Side-chain swaps in an antibody Fv designed against Rhizobium DnaK

The target was the molecular chaperone DnaK from Rhizobium, possibly a single domain of it.

Target sequence: MNIVEIKTELEDRRRGLEKRLAMIDSDLGQELDDDSSDRAIETENDEVLIGLERSGREELKAILSALDRIEKGDFGRCVLCGGDIGEPRLAALPFTPYCVECARETAKA

Starting Fv: VH: QVQLVQSGAEVKKPGSSVKVSCKASGGNLKDFSIHWVRQAPGQGLEWMGIINAYFDATYYNQRFKGRVTITADESTSTAYMELSSLRSEDTAVYYCARRPILKPGRYKLDVWGQGTLVTVSS VL: DIVMTQTPLSLSVTPGQPASISCRSSQSLLDSFGNSRLHWYLQKPGQSPQLLIYEASNRFSGVPDRFSGSGSGTDFTLKISRVEAEDVGVYYCMQNNRLPFTFGQGTKLEIK

This is the structural model for those sequences.
């Protein structure tokens, strides 16, 4: 997979996530209805939306990090040791900033 | 032309903490990682840890058992190393050094701070 | 941790004579790009360390050509073809192939 194709895919995914997060933030900001039945349903939706917002923000952070590595010419390089992340690892975890060894070492903390 | 300027010498009591600063002038802290290295009197160099401020990625040498914290303040282009629960054997000169993120120097510590002497004594 | 072993730990050399310092790592320092992640530093008396050689054999900017590095994998050598008075200090090899990064013990170079 070449860098131009990866960058385009990440930019598309970024735009989709930003739109989704904006919609979630708008829904969370709305006042709740006075109807207690609607309020109970909206409260359950808020808990789901909060979970989706956290997951989406984590993924967006990973995408923005990957795009910046591409721009700086550092894509595919571990941010701690500067070593190669490797094609098999990138195929499984395209957003990872760490090589296998550094990922293991940081997980020990 | 990047320079790393460290905070001044400190005298500390056992059990306290020290926080050493490392200001990058002539460059942006986000363009390189900062490593911390110490040297006890008459001893060799000991690598303590790294921060990549752009990714907020850190790693601390496990030899310090969680006593080391490395942070960065992008707005002042300054990295910090804090060592807690000080003991007399922590008496050393503490250096910061940069590793460029971009080619061609991405694997080397090419600029070093002047060093900060920390003396731990009762 | 990768153990870096330097020999000798002390070296006394007559000016104008060659010097050779060995560094051995407990694991290969060859990365997937074919570079050896081994670097040499000199700490002159009272100074911060300064980079001499990076990636086993590349002289850093401003380093005299009497300094050369060689080796790959686990065995590395720093050579000074003709030692001068300004070369006194402690020489360290350092690896940054695996966390934690580690230094050799240092080799003190003195002039006879």
């Amino acid at each position: 997979m070449n860098i131009v194709e990866i960058k385009t895919e990440l930019e598309d995914r970024r735009r989709g996530l930003e739109k989704r997060l904006a919609m979630i933030d708008s829904d969370l900001g709305q006042e709740l209805d006075d109807d207690s039945s609607d309020r109970a349903i909206e409260t359950e939706n808020d808990e789901v939306l909060i979970g989706l917002e956290r997951s989406g923000r984590e993924e967006l952070k990973a995408i923005l990090s990957a795009l910046d590595r591409i721009e700086k010419g550092d894509f595919g390089r571990c941010v701690l040791c500067g070593g190669d992340i490797g094609e098999p690892r990138l195929a499984a975890l395209p957003f990872t900033p760490y090589c296998v060894e550094c990922a293991r070492e940081t997980a020990k903390a | 032309q990047v320079q790393l300027v460290q905070s001044g010498a400190e005298v500390k009591k056992p059990g306290s903490s020290v926080k050493v600063s490392c200001k990058a002038s002539g460059g942006n802290l986000k363009d390189f990682s900062i490593h911390w290295v110490r040297q006890a009197p008459g001893q060799g160099l000991e690598w303590m840890g790294i921060i990549n401020a752009y990714f907020d990625a850190t790693y601390y040498n496990q030899r310090f058992k969680g006593r080391v914290t490395i942070t960065a303040d992008e707005s002042t282009s300054t990295a910090y190393m804090e060592l807690s629960s000080l003991r007399s054997e922590d008496t050393a000169v503490y250096y910061c050094a940069r590793r460029p993120i971009l080619k061609p120097g991405r694997y080397k510590l090419d600029v070093w701070g002047q060093g900060t002497l920390v003396t731990v004594s009762s | 941790d990768i153990v870096m072993t330097q020999t000798p730990l002390s070296l006394s050399v007559t000016p104008g004579q060659p010097a050779s310092i060995s560094c051995r790592s407990s694991q290969s320092l060859l990365d997937s790009f074919g570079n050896s992640r081994l670097h040499w530093y000199l700490q002159k008396p009272g100074q911060s360390p300064q980079l001499l050689i990076y990636e086993a054999s590349n002289r850093f900017s401003g380093v005299p050509d009497r300094f050369s590095g060689s080796g790959s994998g686990t065995d590395f050598t720093l050579k000074i073809s003709r030692v001068e008075a300004e070369d006194v200090g402690v020489y360290y090899c350092m690896q940054n192939n695996r966390l934690p990064f580690t230094f050799g013990q240092g080799t003190k170079l003195e002039i006879k």

Nothing was measured, and all structures and outcomes below were computed predictions.

Step 1 was HC F55→W + HC R99→K (HC and LC mark the binder's heavy and light chains, each numbered sequentially). HC F55 had rested against target S65, R69 and V79, and HC R99 had hydrogen-bonded to the backbone of target V79 and L80. With this variant, binding was expected to stay level with the start, which remained the current lead. The tryptophan touched target R69, V79 and P97, while the lysine only grazed target L80 and G82. Either the arginine's bonds were worth little or the swaps offset each other.

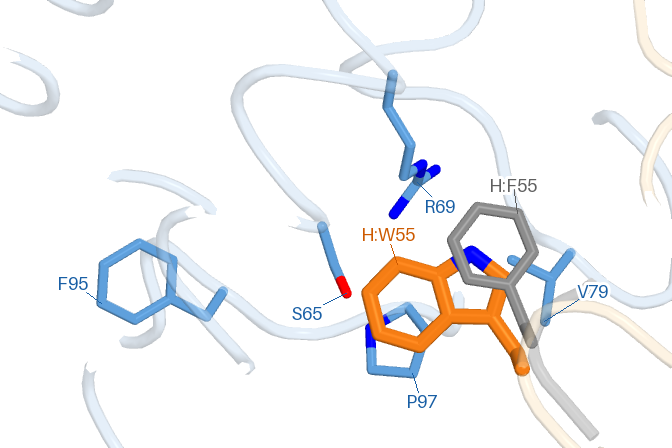
HC F55→W, old side chain gray and new orange, with target S65, R69, V79 and P97 in blue. These views use one predicted model apiece and draw its polar contacts as dashes; the text counts only contacts that most of the models share.

Step 2 was HC S33→T, at a serine with no lasting target contact. Checked in silico, it looked like a large upgrade and became the current lead. The threonine merely brushed target V79 and L80, but the binder shifted. HC Y54 reached target K61, HC F55 traded target R69 for A62, and HC Y59 lost its hydrogen bond to target E105. The added methyl group probably acted by reseating the neighbouring loops.

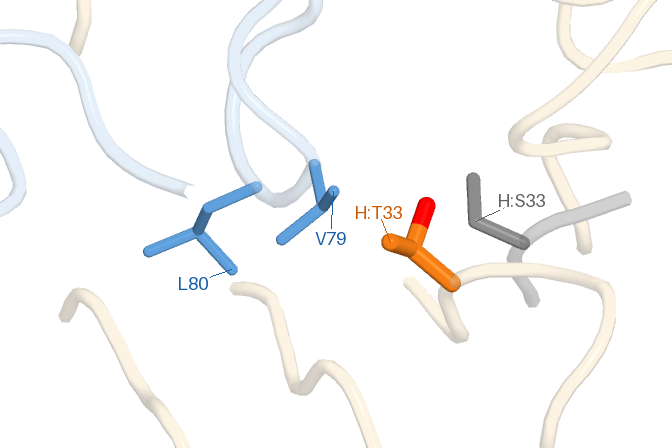
HC S33→T beside target V79 and L80.

Step 3 was HC A57→Q + LC S32→F + LC R98→E. The alanine had lain against target Y98, the serine had hydrogen-bonded to target D84, and the arginine had grazed target E101. Here the swaps sharply lowered predicted binding and were dropped. The variant could not be placed reliably, so its contacts offered no explanation. Crowding at two small positions, or repulsion from target E101, may have contributed.

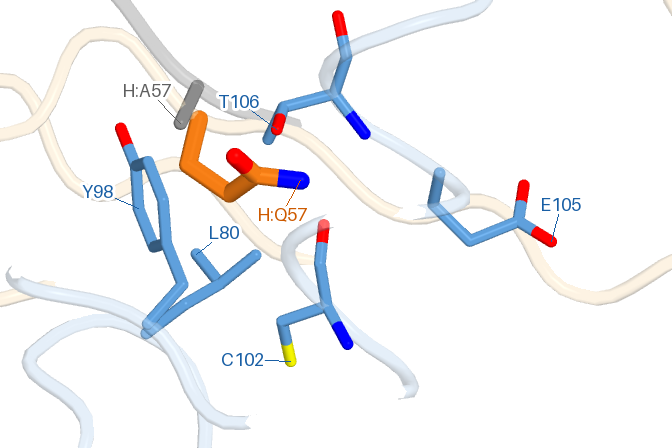
HC A57→Q, overlaid on the earlier pose, near target L80, Y98 and T106.

Step 4 was HC K103→I. The lysine had hydrogen-bonded to the backbone of target G73 and lain along target D74, bonding to it through its own backbone. The predicted consequence was much worse binding, and the current lead stood. The isoleucine held no stable contact, and HC I101 and L102 lost packing too, suggesting that the lysine had anchored the loop in this design.

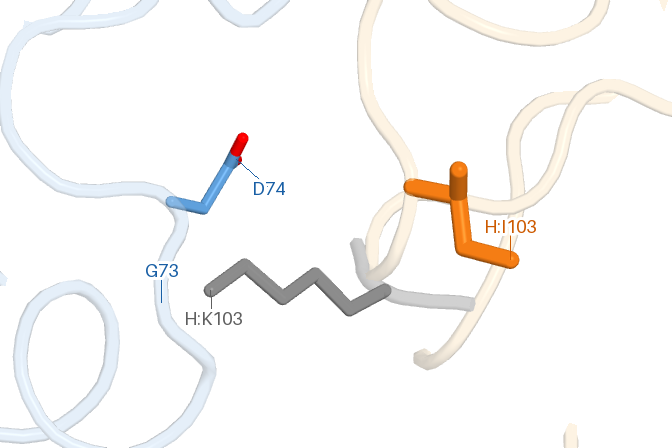
HC K103→I beside target G73 and D74.

Step 5 was HC R99→M + HC K103→I. The arginine had bonded to the backbone of target L80, and the lysine to target G73 and D74. With both swaps in place, binding was expected to increase, and the pair entered the current lead. The methionine lightly touched target L80 and C81, the isoleucine grazed target D74, and HC Y107 moved its hydrogen bond from target R77 to D74. Only the methionine separated this variant from step 4, so it earned the credit in this setting. A neutral chain may have suited that nonpolar patch better than arginine or lysine.

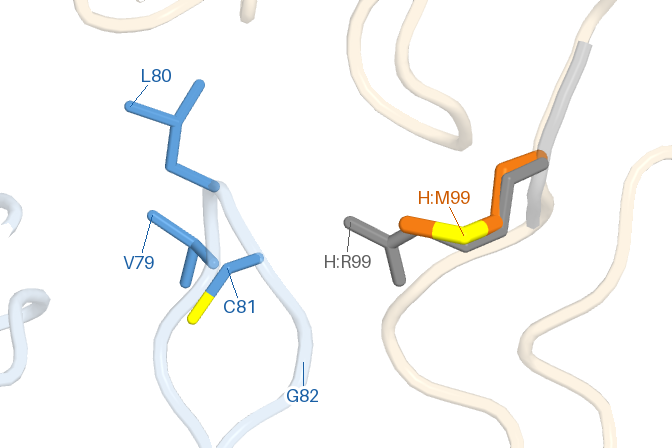
HC R99→M near target V79, L80, C81 and G82.

Step 6 was HC L102→G + HC K108→F + HC L109→F. The leucine had leaned on target R69 and bonded through its backbone to target D74, while the other two had no regular partner on the target. In silico this looked like an upgrade, and all three joined the current lead. The glycine kept the backbone bond, HC I103 added another to target D74, and neither phenylalanine engaged the target. Glycine's flexibility or altered packing at the loop's base could have helped, but the swaps were not separated.

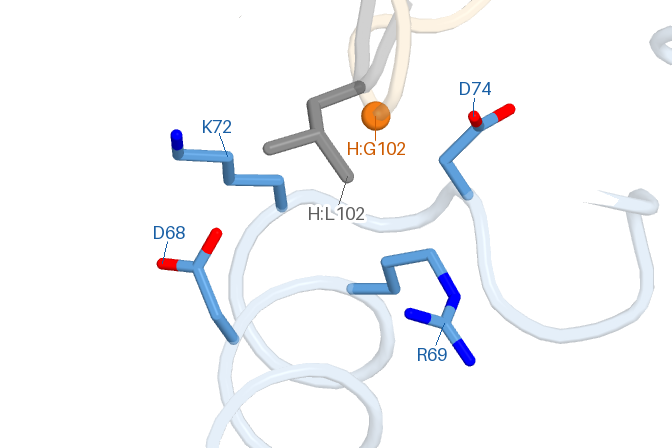
HC L102→G near target R69, K72 and D74.

Step 7 was HC G102→Y + LC N35→S + LC R98→E. The glycine had bonded to target D74, the asparagine had grazed target R77, and the arginine had by now formed a salt bridge with target E101. Here the swaps kept predicted binding steady and were not adopted. The tyrosine added packing on target R69 and V79, while the salt bridge and the HC I103 backbone bond disappeared. Gains and losses may have cancelled, and LC R98→E alone now seemed an unlikely explanation for step 3.

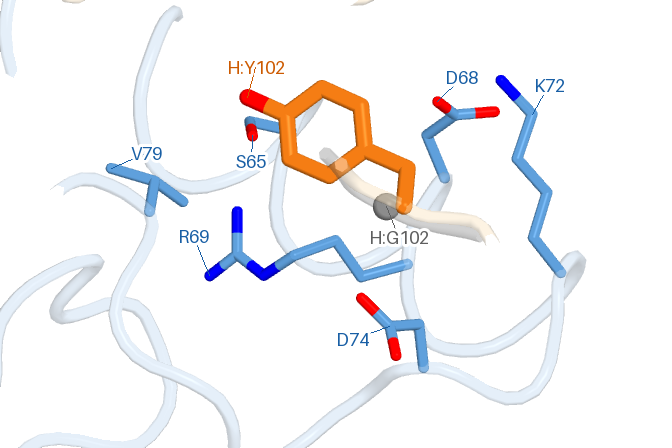
HC G102→Y near target R69, D74 and V79.

Step 8 was HC Y54→E + HC P104→Y. The tyrosine had held target K61 through packing and a backbone hydrogen bond, and the proline had sat against target G73 and D74. The modelled result was far worse binding, so both were discarded. The glutamate bonded to target S65, the new tyrosine only skimmed target K72 to D74, and HC F55 left target K61 and A62. Losing either the aromatic packing or the proline's rigidity could have been responsible.

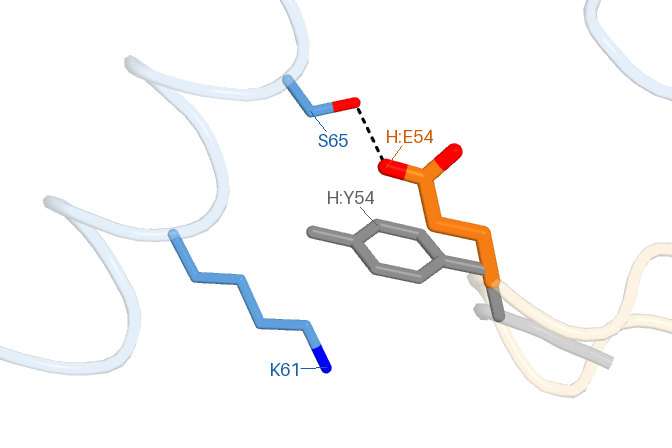
HC Y54→E beside target K61 and S65.

Step 9 was HC A57→F + HC I103→S. The alanine had touched target Y98, and the isoleucine's backbone had bonded to target D74. For this variant, binding was expected to decrease, and the current lead stayed. The phenylalanine spread over target L80, Y98 and T106, while the serine hardly reached target D74. The extra packing apparently did not repay the lost bond, or the ring was itself too bulky.

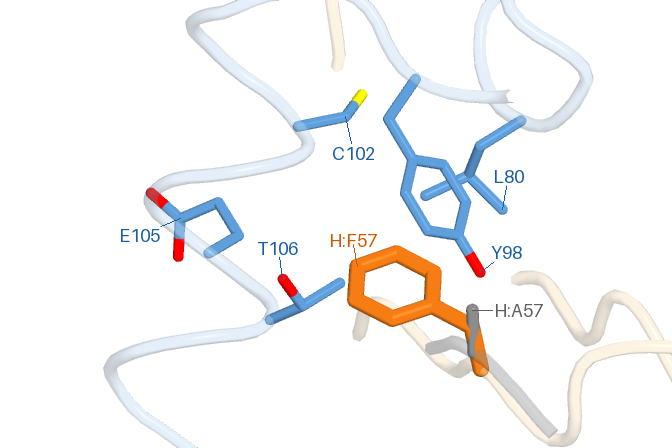
HC A57→F near target L80, Y98 and T106.

Step 10 was HC N52→V + HC Y54→E. The asparagine had hydrogen-bonded to the backbone of target V79, and the tyrosine had held target K61. By computation this looked like a large downgrade, and it was set aside. The valine touched target V79 and L80, but its side chain could not donate a hydrogen bond. The glutamate kept the backbone bond to target K61 and bonded to target S65, yet formed no salt bridge. Two steep predicted losses cast suspicion on HC Y54→E, although neither isolated it.

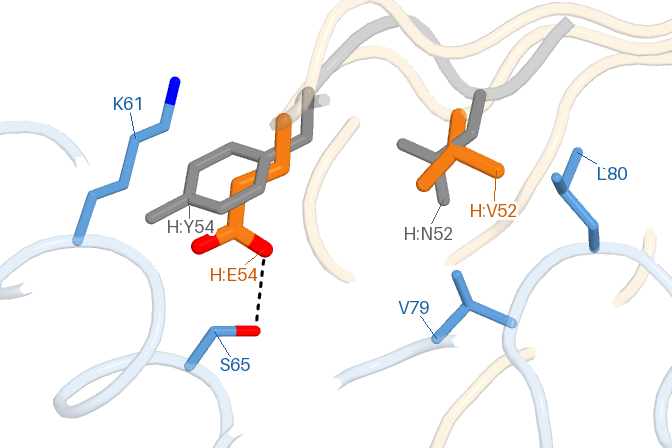
HC N52→V + HC Y54→E with target K61, S65, V79 and L80.

Step 11 was LC R37→N. The arginine had bonded to the backbone of target C81 and G82 while sitting near the similarly charged target R77. Here the swap left predicted binding about the same and was not kept. The asparagine made no persistent contact, so relief from repulsion plausibly balanced the lost bonds.

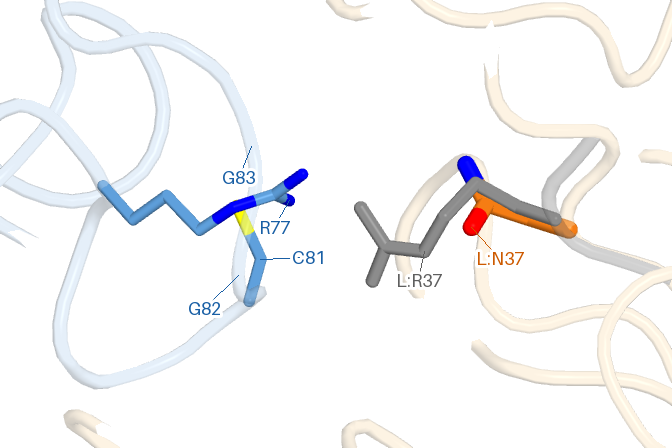
LC R37→N near target R77, C81 and G82.

Step 12 was HC Y59→P + HC I101→P + HC P104→L. The tyrosine had rested on target E105, the isoleucine on target V79, and the proline on target G73 and D74. The computed effect was greatly worsened binding, and the current lead was retained. HC P59 touched target L80, C102 and E105, but the other two positions disengaged, and HC N52 and G102 lost their hydrogen bonds. Because proline restricts the backbone, adding two and removing one probably distorted the binding loops.

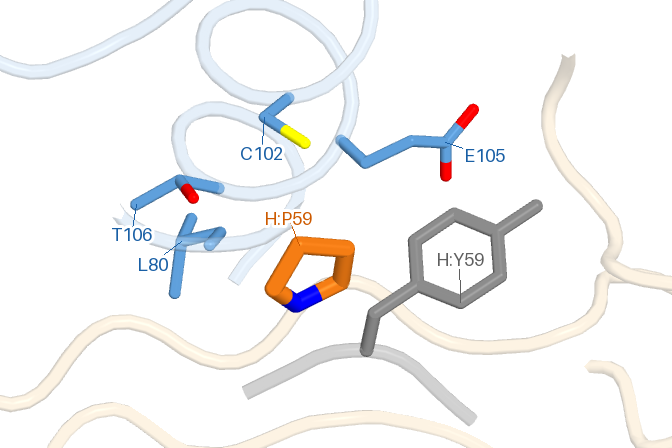
HC Y59→P near target L80, C102 and E105.

Step 13 was HC F55→M + LC N35→D. The phenylalanine had nestled among target K61, A62, S65, V79 and P97, and the asparagine had brushed target R77. With these swaps, binding was expected to fall steeply, and neither was carried forward. The methionine retained only target P97, while the aspartate gained a salt bridge with target R77. Loss of the ring's broad surface seemed the likelier cause, though the aspartate could not be cleared.

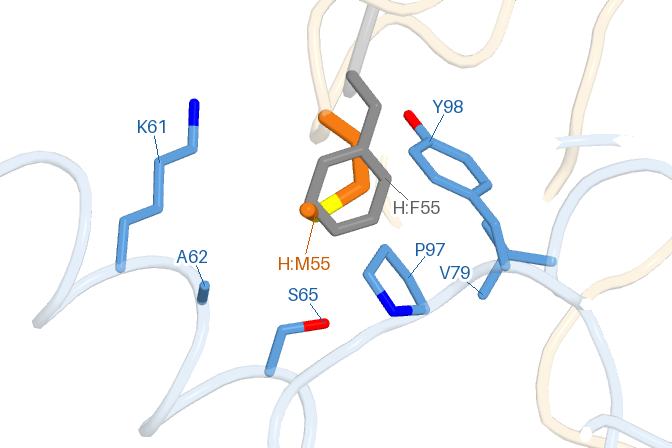
HC F55→M among target K61, A62, S65, V79 and P97.

Step 14 was HC F55→Y + LC D31→Y + LC R37→D. The phenylalanine had filled that same patch, the aspartate had paired with target R77, and the arginine had bonded to target C81 and G82. Checked in silico, this looked like a wash, leaving the current lead in place. In a shifted pose, HC Y55 lay on target V79 and L80, LC Y31 covered target G76, R77 and D84, and LC D37 took over the salt bridge. These contacts may have made up for HC Y54 leaving target K61.

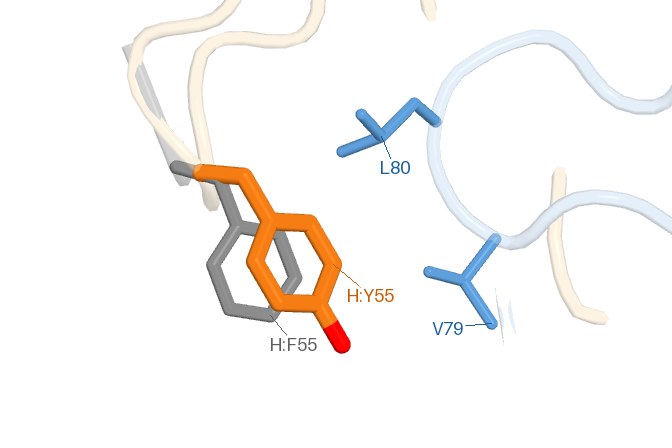
HC F55→Y near target V79 and L80, with the earlier binder overlaid on the new pose.

Step 15 was HC Y107→Q. The tyrosine had hydrogen-bonded to target D74 and lain across target D74, R77 and G82. Here the swap kept modelled binding level and was not adopted. The glutamine touched only target R77, and HC G102 and I103 lost their bonds to target D74. The contacts did not explain why this cost so little.

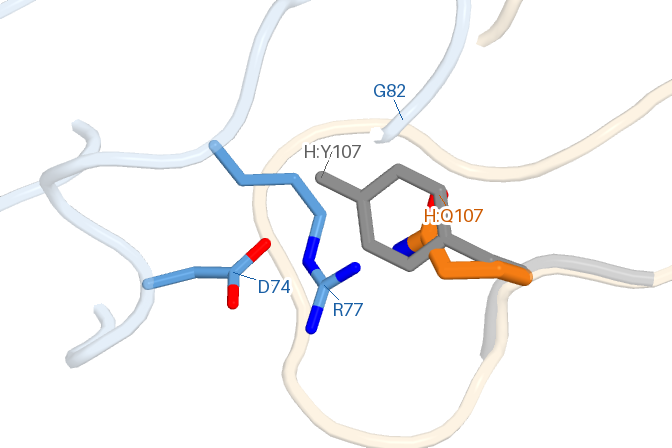
HC Y107→Q near target D74, R77 and G82.

The best design was that of step 6, carrying HC S33→T + R99→M + L102→G + K103→I + K108→F + L109→F. It was predicted to bind far better than the start, with moderate confidence in its interface.

Final Fv: VH: QVQLVQSGAEVKKPGSSVKVSCKASGGNLKDFTIHWVRQAPGQGLEWMGIINAYFDATYYNQRFKGRVTITADESTSTAYMELSSLRSEDTAVYYCARMPIGIPGRYFFDVWGQGTLVTVSS VL: DIVMTQTPLSLSVTPGQPASISCRSSQSLLDSFGNSRLHWYLQKPGQSPQLLIYEASNRFSGVPDRFSGSGSGTDFTLKISRVEAEDVGVYYCMQNNRLPFTFGQGTKLEIK

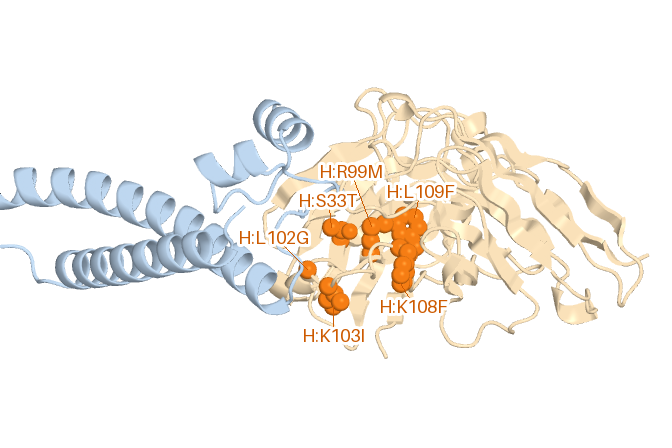
The final complex, target pale blue and binder pale orange, with side chains that differ from the start as orange spheres.

Overall, the predictions favored aromatic rings at HC 54 and 55, against the target helix bearing K61, A62 and S65. Near target V79 to C81 they favored threonine at HC 33, a hydrogen-bonding asparagine at HC 52 and, alongside HC I103, methionine at HC 99. HC G102, I103 and P104 fitted the loop against target D74, with the phenylalanines at HC 108 and 109 possibly supporting it. An acidic partner for target R77 and a small polar LC S32 at target D84 completed the preferred surface, while LC 37 and HC 107 tolerated amide side chains.

The predictions argued against glutamate at HC 54, methionine at HC 55, bulk at HC 57 or LC 32, and adding or removing loop prolines, though all of these came from combined swaps. The one single swap they disfavored was HC K103→I while HC R99 was still in place.